Fitting a nanobody to the helices and strands of EthD

A protein surface that mixes oily side chains with charged ones poses a double problem: a binder must cover the nonpolar parts closely without stripping water from polar groups that it leaves unpaired. The surface here belonged to the ethyl tert-butyl ether degradation protein EthD, and the binder was a nanobody of 113 residues. Every structure and every effect on binding described here came from computation, with nothing measured.

The target sequence: MAGAKIVVLYPRPKDIEAFDRIYHDEHVPMVGEKMSHKTKVVISKVVASPQGEPPFHLVVELYYKSMADLQASAGSAGGKETVDHAHEISTGGAPIFLITEEETLTF

The starting nanobody: QVQLQESGGGLVQAGGSLRLSCAASGNIYDLALMGWYRQAPGKEREFVAAILLNGNTSYADSVKGRFTISRDNAKNTVYLQMNSLKPEDTAVYYCASIFSNYWGQGTQVTVSS

The predicted pose of the binder on its target:
Amino acid sequence: MAGAKIVVLYPRPKDIEAFDRIYHDEHVPMVGEKMSHKTKVVISKVVASPQGEPPFHLVVELYYKSMADLQASAGSAGGKETVDHAHEISTGGAPIFLITEEETLTF
Amino acid sequence: QVQLQESGGGLVQAGGSLRLSCAASGNIYDLALMGWYRQAPGKEREFVAAILLNGNTSYADSVKGRFTISRDNAKNTVYLQMNSLKPEDTAVYYCASIFSNYWGQGTQVTVSS
């Protein structure tokens, strides 16, 4: 069974400290409560890019067992609230959402 | 800007069929993930079916085998064929472009026993 992910890319905000505070104090609890069916959330702060100044500040991955679970989560009332809040706090521009199907290779 | 308009709802007897349509306007990338959701009175909105721009589909367990989602990209239209309807399918059905956060106004489907 192929897993699925929502990948959220946050452009560099106008005030990084303020964004990080709001993200962790307000958005993370909302994700925990309102994004149903998720199995794992990974939050990655972008620290560097060899191409120069990174275009994104934060990369977030929400893991799901299936695409159906992902859609049930994202389209729920809680999912709508969470997407709305992501747009609200992303002062550097609209967050970018990518929907992915996974293939895992083990070495 | 995305505008979504549902149509095709109505009253139907249990075991019957309806076909919903969602006419969309907007940027094709904003329409990459289109879905149907439904909300019955006193309940939270729930996922029904979704279709990606590449044609891949997904369904809630409660509708698998009975409902089929499809899309016509030339017409920017998404369809939901609903067969073997049950009274528990009664709800307002919403078309959505999820991550661009656009939703239609909804179309009522009522399934009488």

Residues are numbered sequentially along each chain, not by an antibody scheme. In the starting model, the binder's CDR3 loop set F99 against target I6, F97 and I99, all on strands, and against helical A74. Binder I98 also touched target A74, while L33 in CDR1 met target Q71. From the framework, Y37 lay against target G75 and W103 against target K80. Each variant was built on the best design so far, called the template, and compared with it. Substitutions always refer to the binder.

The first variant, I98->P, replaced the isoleucine resting on target A74. With this substitution, the predicted association with the target seemed to hold. Proline only grazed target A74 and V83, while binder L33 picked up target I99, so the small losses and gains may have cancelled. The starting design remained the template.

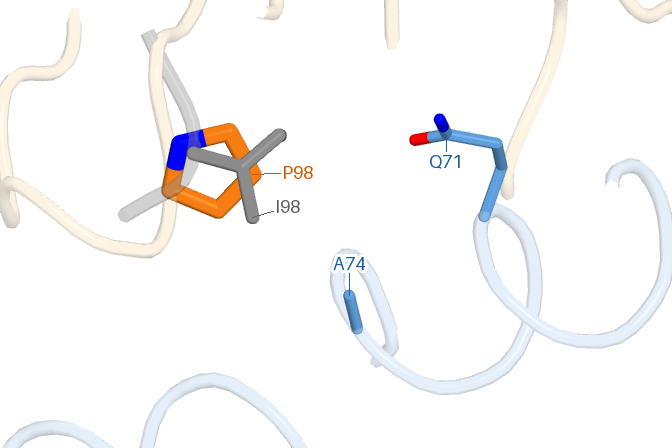
I98->P near target Q71 and A74, with the old side chain in gray, the new one in orange and target residues in blue. Dashes in these pictures mark polar contacts in a single prediction; the text follows the consensus of the predictions, so the two can differ.

F99->I + N101->I changed the phenylalanine on the nonpolar patch of target I6, A74, F97 and I99, along with an asparagine that brushed target K80 and D84. The predicted effect was to reduce binding, and the pair was set aside. No reliable pose emerged. Isoleucine might have fitted the patch poorly or been unwelcome beside two charges, but the effects could not be separated.

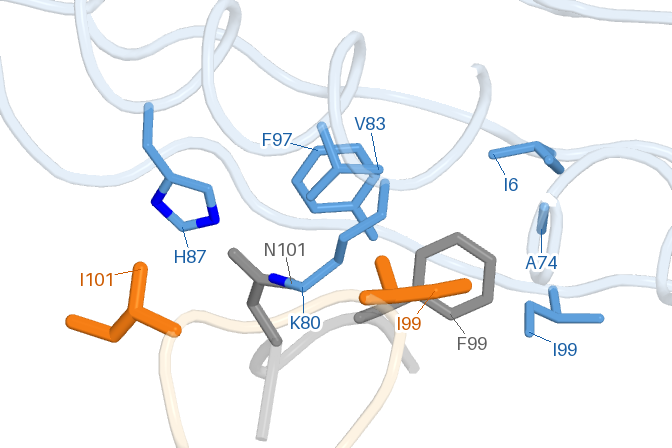
F99->I + N101->I among target I6, A74, K80, V83, H87, F97 and I99.

L33->F + F99->M enlarged the residue on target Q71 and put a flexible chain in place of the ring on the nonpolar patch. The prediction was no gain and no loss, so the template stood. Binder F33 reached target L70, Q71 and I99, and M99 kept all the phenylalanine's partners. Touching more of the target evidently did not guarantee an advantage.

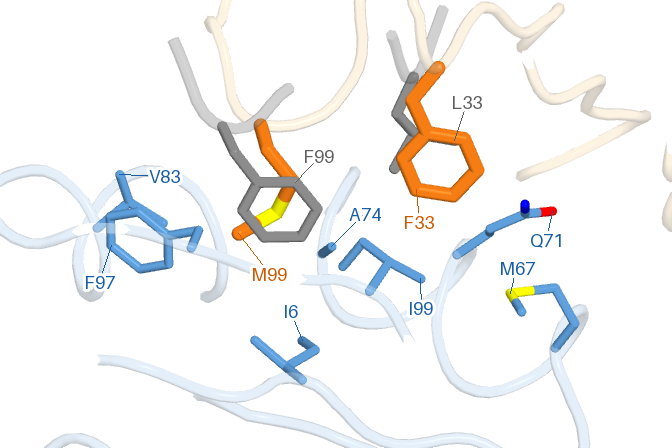
L33->F + F99->M with target I6, M67, Q71, A74, F97 and I99.

I98->P + F99->L altered both CDR3 residues that touched target A74, including the one on the strands. The result was a tighter predicted binder, and it became the template. P98 now lay against target A74 and G75, L99 covered the same patch as the ring had, and binder L33 gained target I99. Since proline alone had been neutral, the benefit probably came from leucine or from the pairing, perhaps because a smaller side chain let the loop settle against the helix.

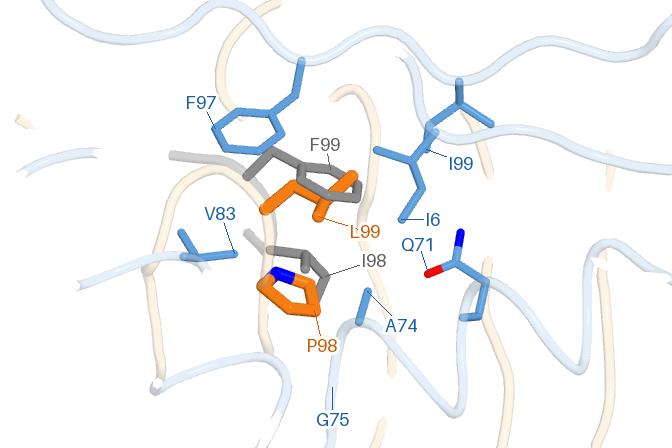
I98->P + F99->L beside target I6, A74, G75, F97 and I99.

L99->M exchanged the leucine on target I6, A74, F97 and I99 for an unbranched side chain of similar size. The modelled association seemed to deteriorate, and leucine stayed. Methionine touched the same residues, so the contacts did not explain the loss. Its greater flexibility may have made it more costly to hold in place.

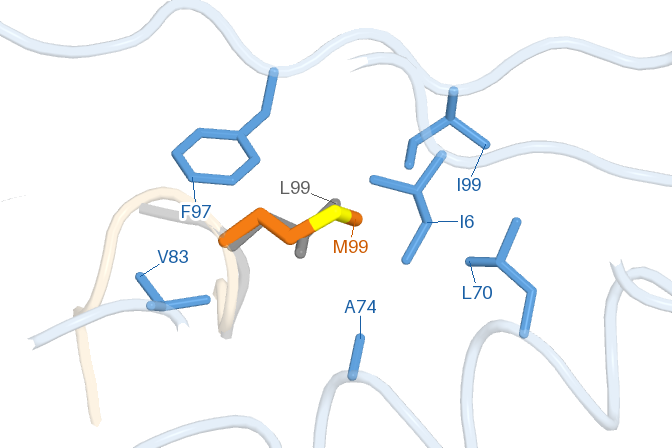
L99->M against target I6, L70, A74, V83, F97 and I99.

L33->G + N56->K removed the side chain lying on target I99 and lengthened a CDR2 residue that only just reached target E101. This variant was predicted to improve binding, and both substitutions passed into the template. G33 made no lasting contact, but K56 lay against target E101 and formed a salt bridge with it, while binder L52 came to rest on target M67. The charge pair was a plausible cause, although the room freed by glycine could also have helped.

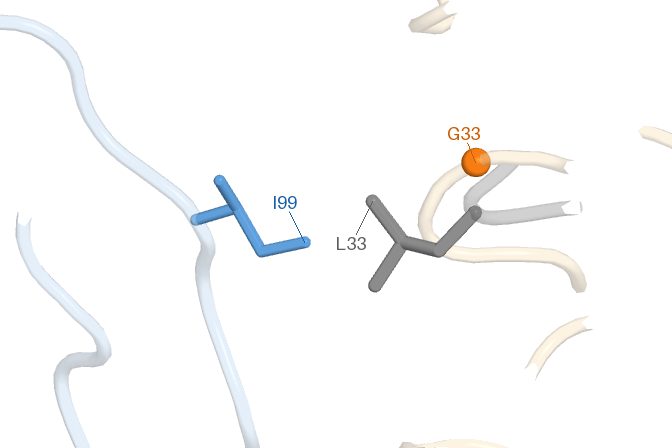
L33->G next to target I99.

L99->I changed only the branching of the residue on the nonpolar patch. The variant was one to drop, with far worse predicted binding. Isoleucine kept target I6, A74 and F97 but lost target I99. It branches one carbon nearer the backbone than leucine, which probably put its bulk where the patch could not use it. Equal size and similar oiliness did not make the two interchangeable.

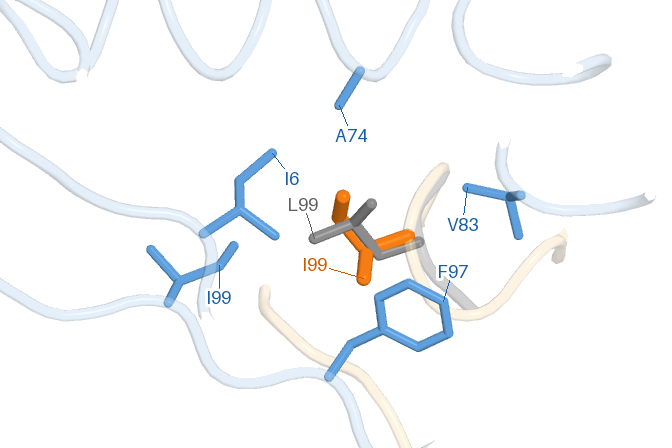
L99->I with target I6, A74, V83, F97 and I99.

L52->F + S58->D changed two CDR2 residues that both lay against target M67. The resulting binder was predicted to be much looser than the template and was discarded. Yet F52 added target Q71 and I99, D58 touched target A68 and hydrogen-bonded to its backbone, and binder N101 gained a hydrogen bond to target D84. Binder Y37, however, lost its packing on target Q71. The ring may have displaced the framework, or the aspartate may have paid too much to shed its water.

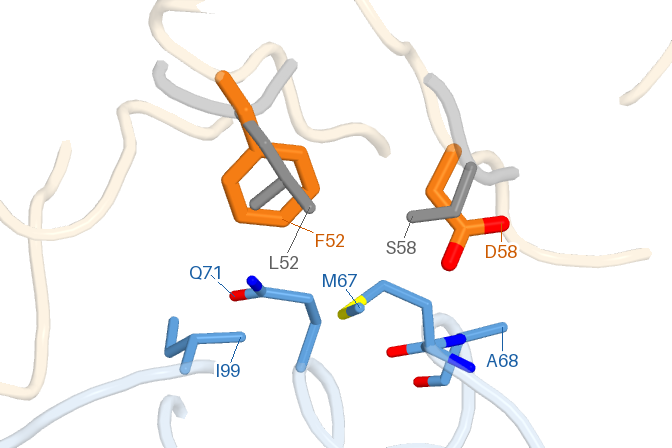
L52->F + S58->D around target M67, A68, Q71 and I99.

N54->M + P98->Q replaced a CDR2 asparagine in faint contact with target E101 and the proline on target A74 and G75. The computed association seemed to deteriorate sharply, leaving the template unchanged. The complex could not be modelled with confidence. Losing proline's restraint on the loop was one possible cause, but the methionine could not be excluded.

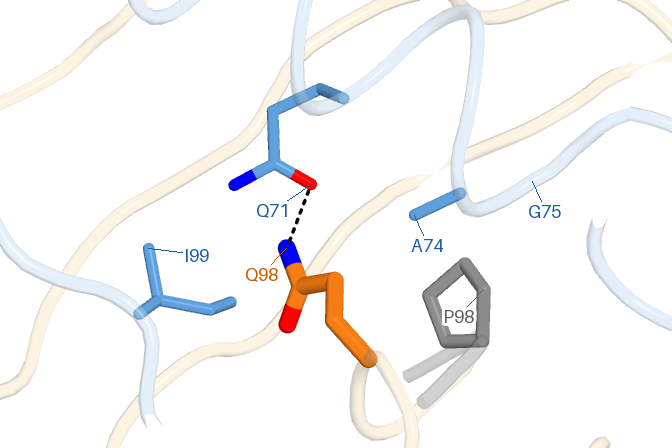
P98->Q near target Q71, A74, G75 and I99.

N101->R replaced a CDR3 asparagine that, in this template, hydrogen-bonded to target K80. Its predicted effect was to improve binding, and it was carried forward. Arginine lay along target V83 and H87 and formed a salt bridge with target D84. As a lone substitution it could take the credit, probably because its long stem covered helical surface while its charged tip reached the acid.

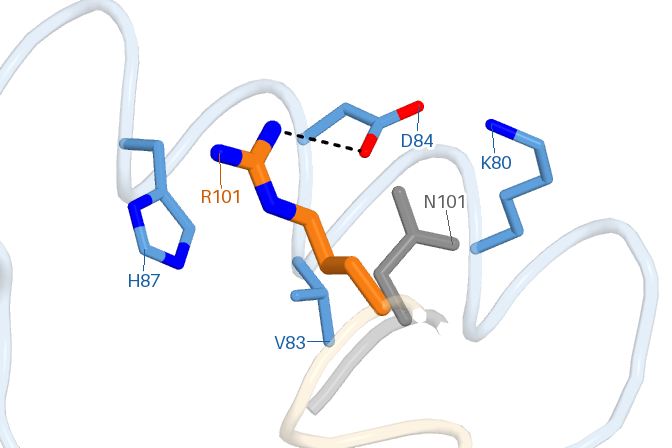
N101->R with target K80, V83, D84 and H87.

P98->K + L99->R put positive charges in place of the proline on target A74 and G75 and the leucine on the nonpolar patch. This variant was predicted to bind far worse and was dropped. It yielded no trustworthy pose. Neither original residue had an acidic partner, so the new charges probably faced burial without compensation.

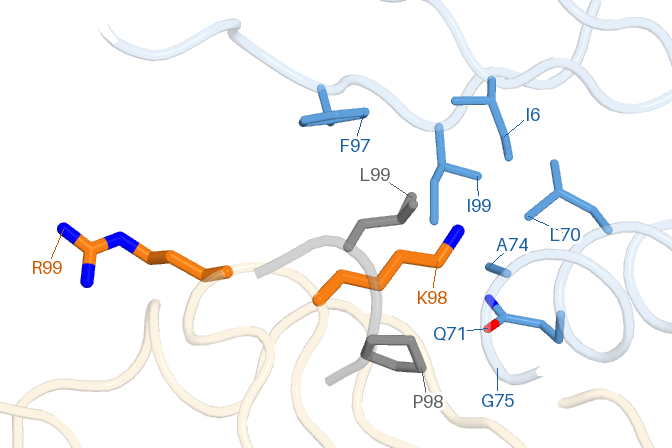
P98->K + L99->R laid onto the earlier design's pose, with target I6, A74, G75, F97 and I99.

L52->E turned the leucine on target M67 into an acid. It gave a looser predicted binder than the template, so leucine was retained. Glutamate hydrogen-bonded to target Q71 but gave up the methionine. An exposed hydrogen bond competes with water, and this one probably could not repay the lost nonpolar contact.

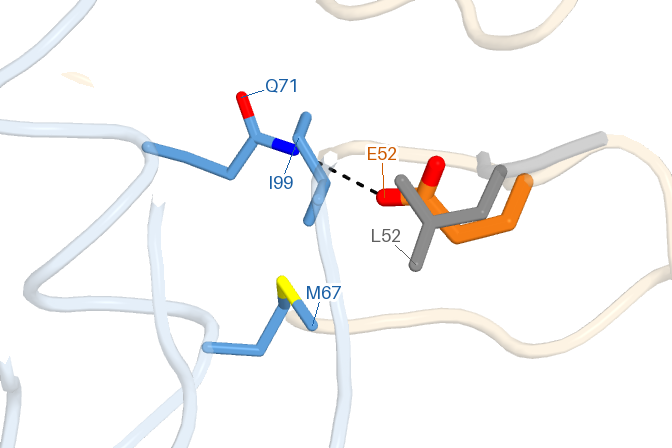
L52->E beside target M67, Q71 and I99.

P98->T + L99->M again changed the proline on target A74 and G75 together with the leucine on the patch. The predicted association seemed to weaken greatly, and neither was kept. T98 traded proline's contacts for a hydrogen bond to target Q71, while M99 gained target V83 and lost target I99. Methionine alone had already been unfavorable in an earlier template, and the larger loss here suggested a further cost from threonine.

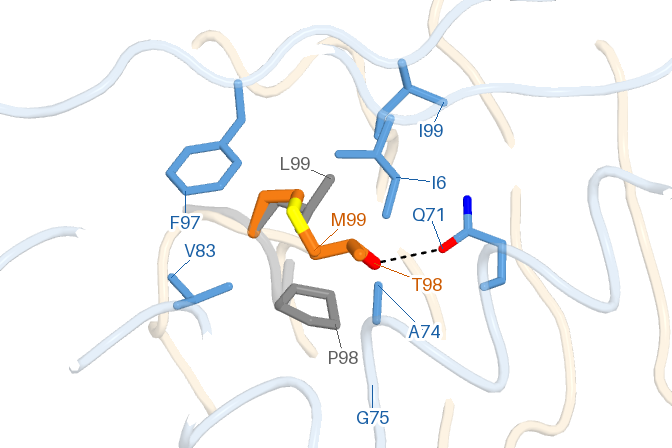
L99->M + P98->T among target I6, Q71, A74, G75, V83, F97 and I99.

K56->G + P98->M removed the lysine paired with target E101 and replaced the proline on target A74 and G75. The computed effect was a steep reduction in binding, and the template stayed. G56 had no stable contact, and M98 moved to target Q71 and I99. Binder S58 left target M67 and hydrogen-bonded to target Q71, binder Y37 lost its hydrogen bond to that glutamine, and binder R101 slipped off target V83. Such scattered changes suggested that the whole nanobody had shifted, though either substitution could have been responsible.

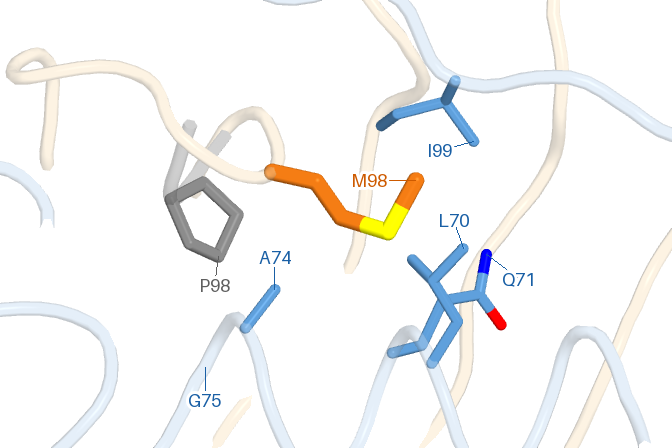
P98->M near target L70, Q71, A74, G75 and I99.

L99->Q + R101->I made the residue on the nonpolar patch polar, and the one on target V83, D84 and H87 nonpolar. The variant was predicted to bind much worse and was dropped. No dependable pose was found. Both substitutions plausibly mismatched their surroundings, since an amide would lack partners on the patch and isoleucine cannot form a salt bridge.

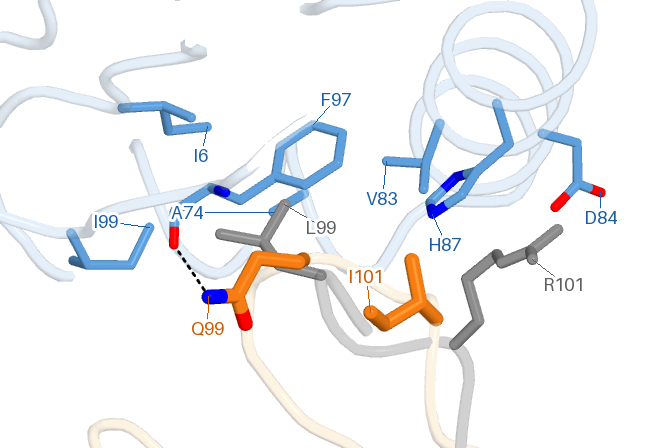
L99->Q + R101->I with target I6, A74, V83, D84, H87, F97 and I99.

L52->W + L99->Y placed large aromatic groups where leucines had met target M67 and the nonpolar patch. The result was a far looser predicted binder, also discarded. Again the pose was too uncertain to read. Crowding was possible at either position, and since phenylalanine had been accommodated at binder position 99, tyrosine's hydroxyl may have added a problem of its own.

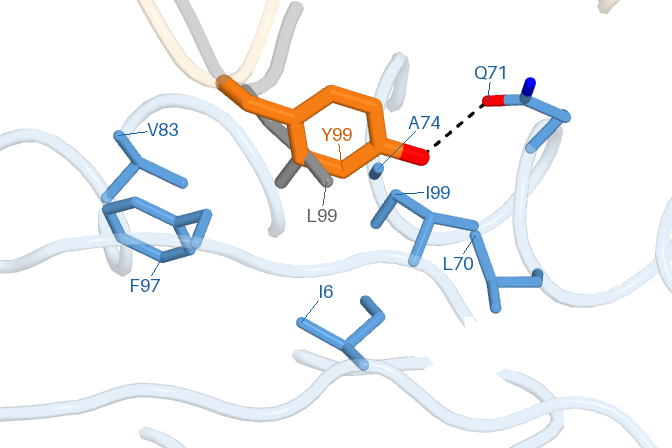
L99->Y against target I6, L70, Q71, A74, V83, F97 and I99.

The best design overall therefore carried L33->G + N56->K + I98->P + F99->L + N101->R. It was predicted to bind far better than the start, with a confidently modelled interface.

The final nanobody: QVQLQESGGGLVQAGGSLRLSCAASGNIYDLAGMGWYRQAPGKEREFVAAILLNGKTSYADSVKGRFTISRDNAKNTVYLQMNSLKPEDTAVYYCASPLSRYWGQGTQVTVSS

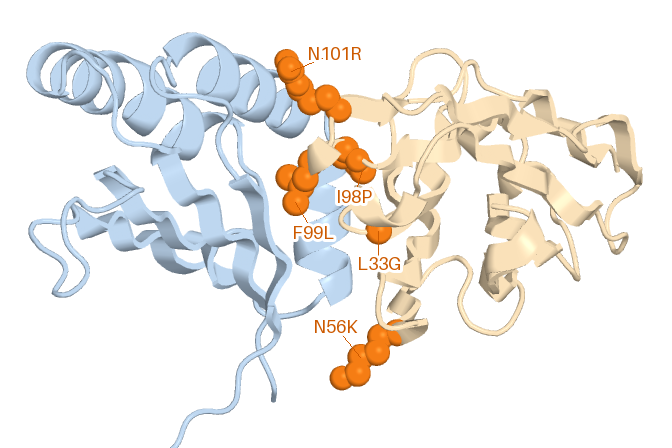
The whole final complex, with the target in pale blue, the binder in pale orange and the side chains that differ from the start as orange spheres.

For this target, the predictions favor a closely fitted nonpolar center with positive charges at its edges. At the center, binder position 99 does best with leucine on target I6, A74, F97 and I99, alongside proline at 98 on target A74 and G75. At the edges, they favor arginine at binder 101 for target V83, D84 and H87 and, less certainly, lysine at 56 for target E101, which arrived together with glycine at 33. Binder L52 and S58 cover target M67, with leucine preferred at 52.

The framework also carries the modelled interface, although its residues were never varied. Binder Y37 hydrogen-bonds to the side chain and backbone of target Q71, and R45 to the backbone of target G75. Binder F47 lies on target A68, Q71 and A72, with A50 of CDR2 also on Q71 and W103 on G75.

The predictions argue against isoleucine or methionine in place of binder L99, and against an acid at 52. With less certainty, because the substitutions came in pairs, they also disfavor polar or charged residues at binder 99, large rings at 52, replacing P98 and removing either salt bridge. Throughout, they favor a side chain whose shape and charge suit its neighbors over one that merely touches more of them.